Side-chain substitutions in a minibinder against thioredoxin

The surface of thioredoxin covered by this 65-residue minibinder consisted mainly of a short helix and the loop that follows it. It offered small side chains and exposed hydrophobic ones for packing, backbone groups for hydrogen bonding, and charged residues around the edge. All structures and binding outcomes described here were computed predictions, and none was measured.

Target sequence: MTTTHSIPVVDDDHFTAEVLEAERPVLVDFTAAWCPPCRMMKPVLEELAAERDDLAIVQVDVEDSTITAARYGVLSMPTFILFRGGAPVTQLVGARPKRRLERELDAVL

Starting binder sequence: DQEMVAERAFRMLMKIYKRFKNKPKGKKMIESIEKDIAFIETGNYTEEDLKKILQEFAALAEEAQ

Co-folded model of the target and the binder:
């Protein structure tokens, strides 16, 4: 049995408290159930969440949390936005291998 | 595909509009969305235009809460 870390899902009502007011940087995966590349990224995010304590990782479903997705202009899925201090610090559009995602995050953390 | 992106943006606008159109402050959103729909119907938009429209509309919706 492989232990996995669940990635919390954050909605419009909780986004400010869980992402913008968080003490750690938060990587937000804007995702949709109908999006196959989004599903391919979930194990990557679970690995990162298990390996790192320097950021939190959450998902936002763009169909359920339409106001948040609109607020950040998210029209392509997956989109990853890293938040720090209540502001977006980088935006990465599209699925990518774990190693590339790690390099991109490390460049701004 | 730009046509798919425009349809997605329109669907998001309509979801937000339907949620807030009957709120006391929702009348500004009715006027705003009519203008945005007319602009999208011209076909002379970019993806960045659509993102800006969504972001402005989300701001109106947050103020109408």

The target helix contributed T66, I67, A69, A70 and R71, with E63 just before it and G73 and L75 in the loop beyond. The binder met them with its first and third helices. Each round was compared with the baseline, meaning the best design up to that point.

In round 1, M29L on the binder raised predicted binding over the starting design. This position lay in helix 2, and neither methionine nor leucine kept a lasting contact with the target. Leucine may have suited the binder's own fold better, but the contacts did not explain the gain. M29L was carried forward.

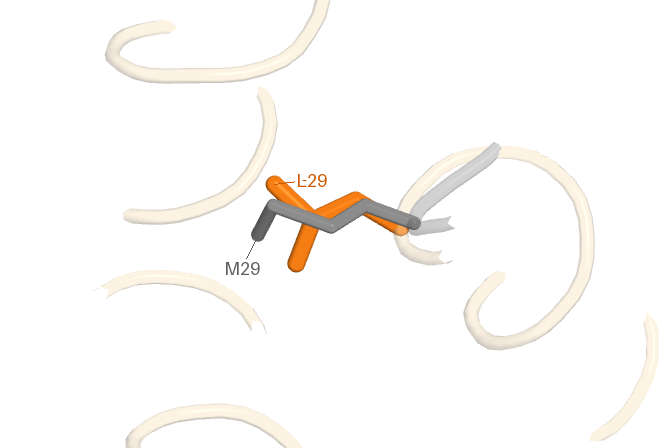
M29L on the binder, with the old side chain gray and the new one orange; target residues, blue in close-ups, were too distant to be drawn here. These views use one predicted model apiece and draw its polar contacts as dashes; a bond that most other predictions lack is treated as absent in the text.

Round 2 tested Q55E, and the variant's modelled binding was impaired. In helix 3, Q55 had hydrogen-bonded to the backbone of target R71 and rested against R71, Y72 and G73. Glutamate kept a main-chain hydrogen bond with target A70 and the packing on R71, but lost the rest. Its carboxylate cannot donate a hydrogen bond as an amide can, which probably accounted for the decline. Q55 stayed.

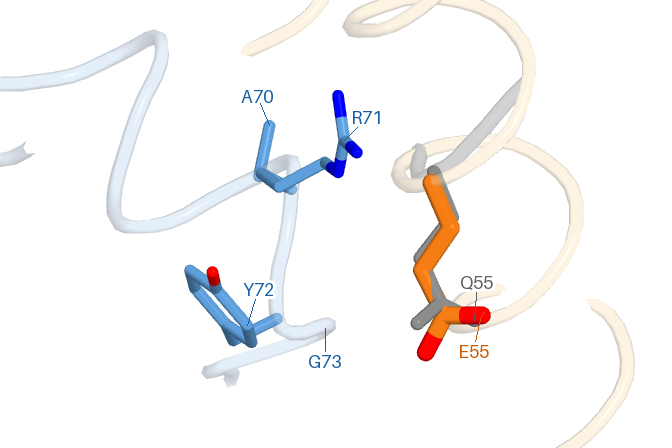
Binder substitution Q55E beside target A70, R71, Y72 and G73.

Predicted affinity after R8Y/K25N, in round 3, was greatly reduced. In helix 1, R8 had hydrogen-bonded to the backbone of target L75 and lain against L75 and M77. Tyrosine lost the bond, kept the packing and reached target V62, while binder E47 and K51 gained contact with L75. Position 25, in helix 2, stayed off the interface. A rigid ring may have fitted poorly beside the target loop, but the two substitutions were not separated, and both were dropped.

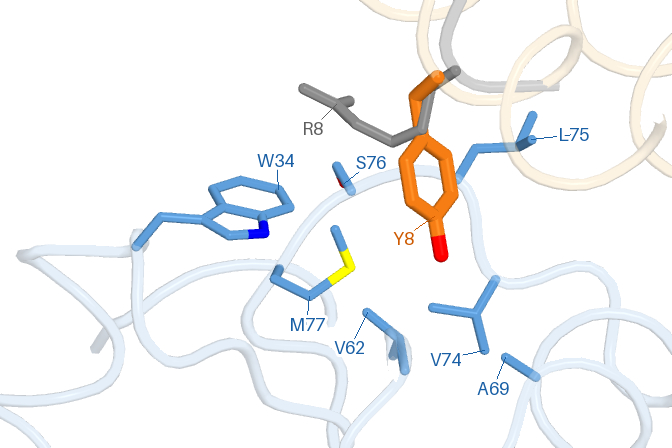
Binder substitution R8Y among target residues including W34, V62, L75 and M77.

With V5L/F57N in round 4, the binder was predicted to hold the target more tightly. Position 5, in helix 1, leaned on target L75 both before and after. Position 57, in helix 3, had no stable target contact in either form, although nearby binder A61 now met target I67. Leucine's longer reach and greater helix preference might have helped, or removing the phenylalanine might have let helix 3 settle differently. The pair entered the baseline with the credit undivided.

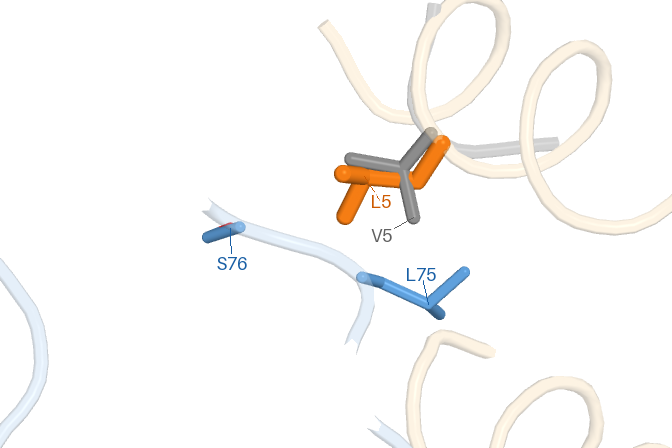
Binder substitution V5L beside target L75 and S76.

Binding to the target after Q65F, in round 5, was computed to be about the same. The binder's C-terminal glutamine had only grazed target I67, whereas phenylalanine packed against it. An added hydrophobic contact may be worth little at a chain end, where residues tend to be mobile. The baseline kept Q65.

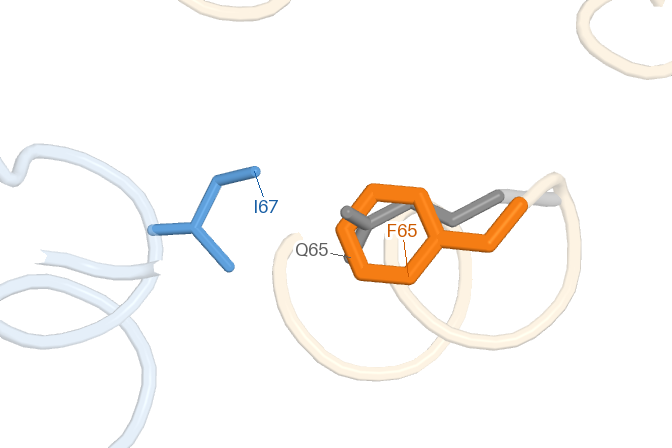
Binder substitution Q65F beside target I67.

In round 6, A9L/L54P lowered predicted binding relative to the baseline. Leucine at position 9, in helix 1, turned a glancing contact with target L75 into packing. In helix 3, L54 had covered target A70 and L75, while proline met A70 and G73. Binder M12 gained target L75, but M12 and K15 left target T66, and binder F20 left target I67. Proline lacks the backbone hydrogen that a helix needs and was the likelier cause, though it was not tested alone. Neither substitution was kept.

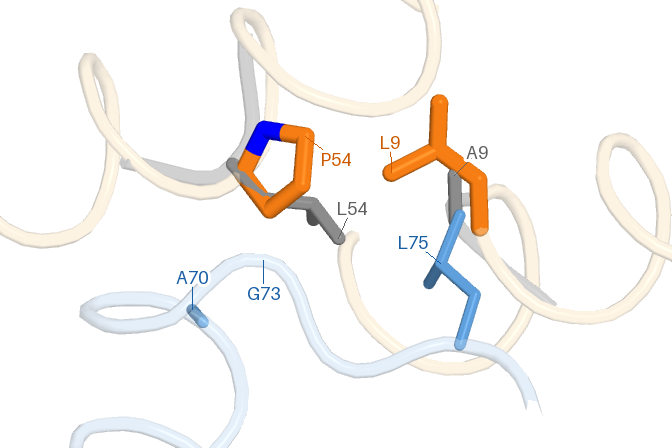
Binder substitutions L54P and A9L with target A70, G73 and L75.

Round 7 tested M12Q, and modelled binding was severely impaired. From helix 1, M12 had sat against target T66, A69 and A70 at the center of the site. Glutamine only brushed these residues, along with V74 and L75, and a new contact between binder L54 and target G73 did not compensate. The two side chains are similar in length, so the likely problem was placing a polar amide on a largely nonpolar patch. M12 was retained.

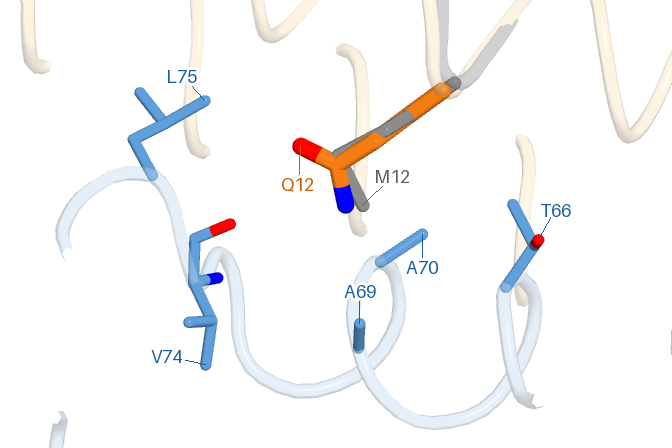
Binder substitution M12Q with target T66, A69, A70, V74 and L75.

Expected affinity after I16F, in round 8, was reduced. In helix 1, I16 had packed against target T66 and I67, and phenylalanine added A70. However, binder R19 lost its salt bridge to target D12, and binder F20 lost contact with target I67. The larger ring appeared to gain its contact at the expense of its neighbors, and I16 stayed.

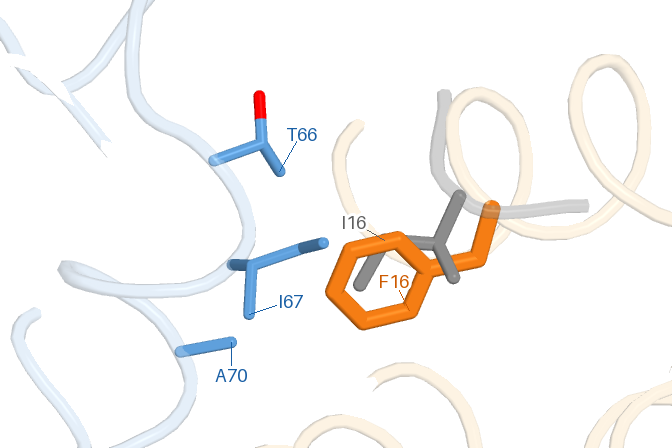
Binder substitution I16F with target T66, I67 and A70.

With K51L in round 9, the binder was predicted to hold the target more loosely. The helix 3 lysine had rested on target G73, and leucine reached both G73 and L75. Meanwhile binder Q55, a turn away, lost its hydrogen bonds to the backbone of target A70 and R71. As in round 2, the result suggested that the bonding around Q55 mattered, here more than extra hydrophobic packing. K51 was kept.

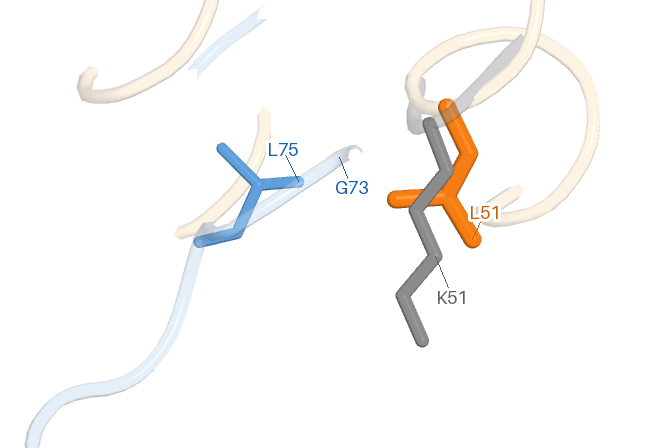
Binder substitution K51L beside target G73 and L75.

Binding to the target after N44G, in round 10, was computed to improve. This residue lay in the loop leading into helix 3 and had no persistent target contact either way, so the interface offered no explanation. Glycine allows backbone angles that other residues disfavor and may have eased the turn. N44G joined the baseline.

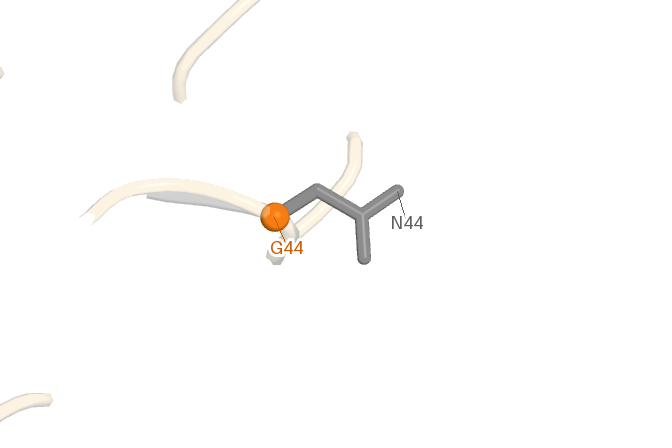
Binder substitution N44G, with no target residue near enough to be drawn.

In round 11, R8I left predicted binding about level with the baseline. Isoleucine still packed against target L75 but gave up the hydrogen bond to its backbone. Binder K15 traded its hydrogen bond to the backbone of target E63 for packing, and binder K51 and L54 gained target L75 and G73, respectively. The arginine's hydrogen bond therefore seemed replaceable, and its loss alone was unlikely to explain round 3. R8 remained.

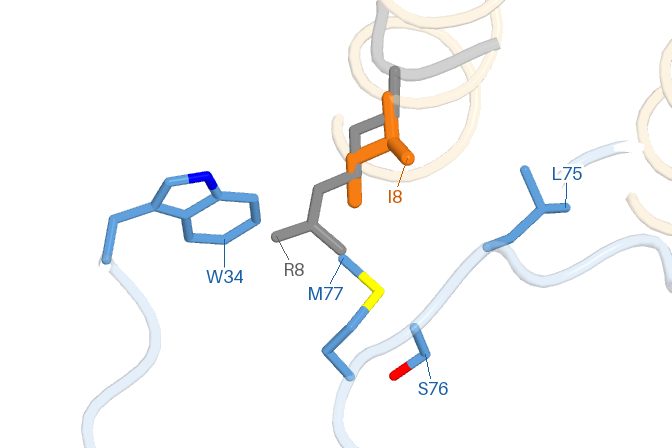
Binder substitution R8I with target W34, L75, S76 and M77.

Round 12 tested R11M, and modelled binding suffered. In helix 1, R11 had formed a salt bridge with target E63, whereas methionine found no lasting partner on the target. A long side chain without the positive charge was apparently not enough at this acidic edge, and R11 was retained.

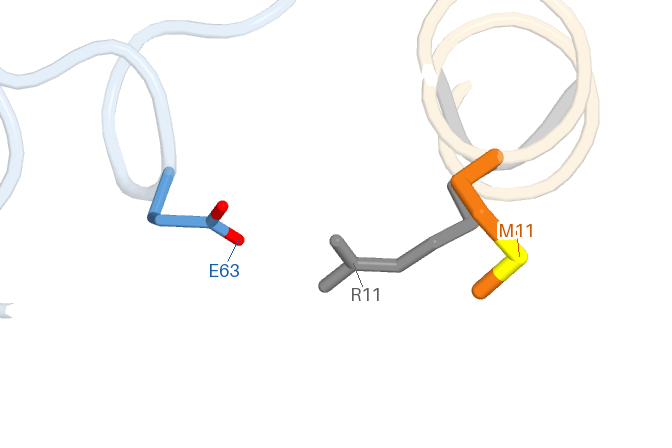
Binder substitution R11M beside target E63.

Predicted affinity fell after A58V in round 13. Both alanine and valine at this helix 3 position lay against target A70 and R71. With valine, however, binder I16 lost target T66 and I67, and binder F20 also lost I67. The branched side chain may have acted as a wedge at a point of close approach, lifting part of helix 1 away. A58 stayed.

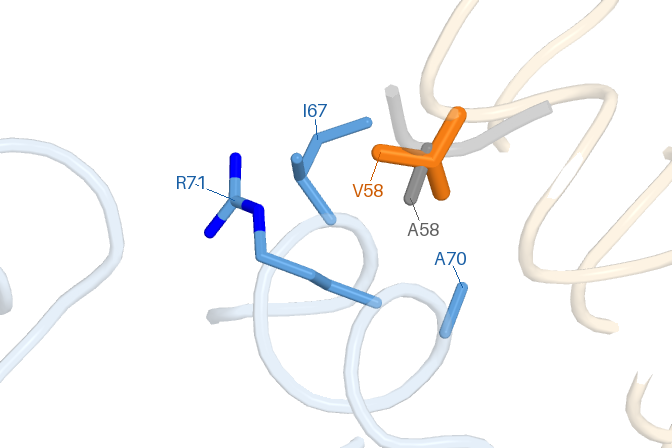
Binder substitution A58V with target I67, A70 and R71.

With E62Q in round 14, the binder was expected to bind much as before. Near the end of helix 3, E62 had packed against target R71 and formed a salt bridge with it, while glutamine only skimmed I67 and R71. This ion pair seemed to contribute little, perhaps because water competed for both charges. The baseline kept E62.

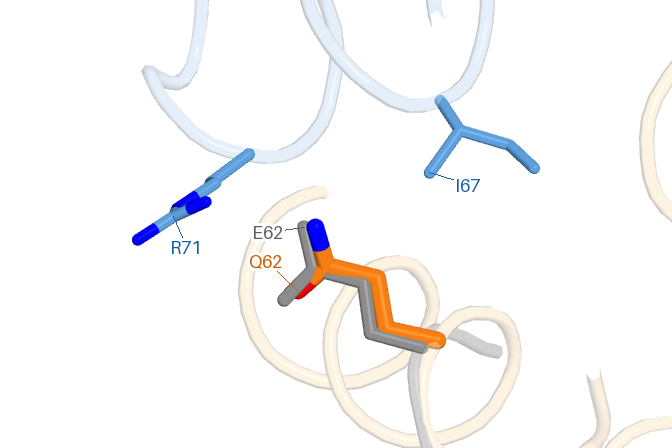
Binder substitution E62Q beside target I67 and R71.

Binding to the target after M12L, in round 15, was computed to weaken. Leucine kept methionine's contacts with target T66 and A69 but missed A70. Binder L54 gained target G73 as Q55 lost it, and binder E62 no longer packed against target R71. Together with round 7, this suggested that position 12 needed methionine's flexible reach as well as its nonpolar character. The substitution was dropped.

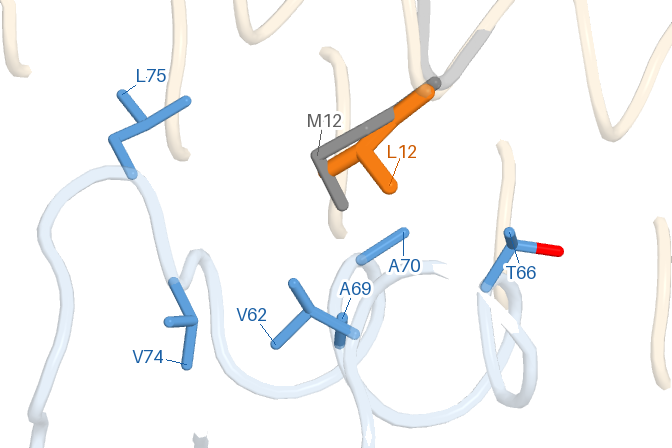
Binder substitution M12L among target residues including T66, A69 and A70.

In round 16, L5V/M12L brought predicted binding below the baseline. Valine, the starting residue at position 5, still met target L75. L12 again missed target A70, and the packing of binder Q55 on target G73 and of binder E62 on target R71 was again lost. M12L had been unfavorable alone, so the part played by L5V remained unclear. Neither was adopted.

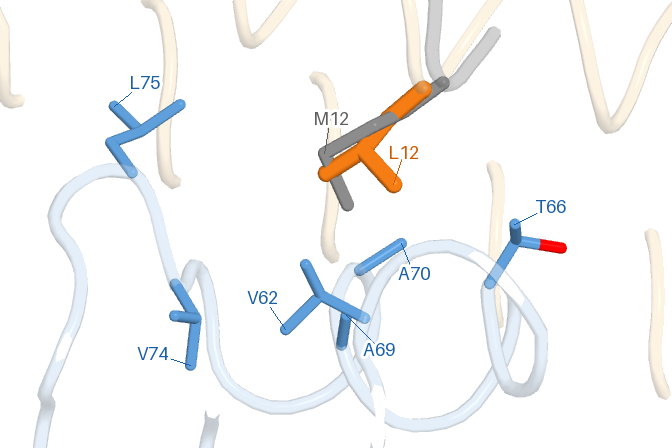
Binder substitution M12L with target V62, T66, A69, A70, V74 and L75.

The best design overall was the baseline set in round 10, carrying V5L/M29L/N44G/F57N. Its predicted binding was far better than that of the start, and its interface was modelled with confidence.

Final binder sequence: DQEMLAERAFRMLMKIYKRFKNKPKGKKLIESIEKDIAFIETGGYTEEDLKKILQENAALAEEAQ

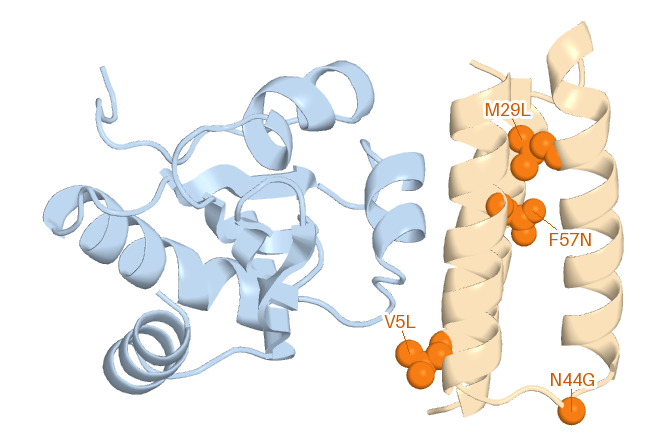
The whole final complex, with the target pale blue, the binder pale orange and the side chains that differ from the start as orange spheres.

The predictions favored a binder with a closely fitted nonpolar center: methionine at position 12 across target T66, A69 and A70, isoleucine at 16 against T66 and I67, and a small alanine at 58 against A70 and R71. Around it, binder F20 and A61 covered target I67, while binder L5, L50 and L54 covered target L75, helped by either arginine or isoleucine at 8. Among polar contacts, they favored glutamine at 55 bonding to the target backbone, lysine over leucine at 51, and a positive charge at 11 facing target E63. Binder K15 and R19 also paired with target E63 and D12, respectively, but were never varied, and the charge at 62 appeared optional.

The predictions disfavored a polar or branched residue at 12, extra bulk at 16 or 58, an acid at 55 and, on evidence from paired substitutions only, tyrosine at 8 or proline at 54. Added contacts did not help when established ones were lost. Three of the four retained substitutions had no stable target contact, so the predictions favored keeping this interface largely intact while adjusting the binder's fold behind it.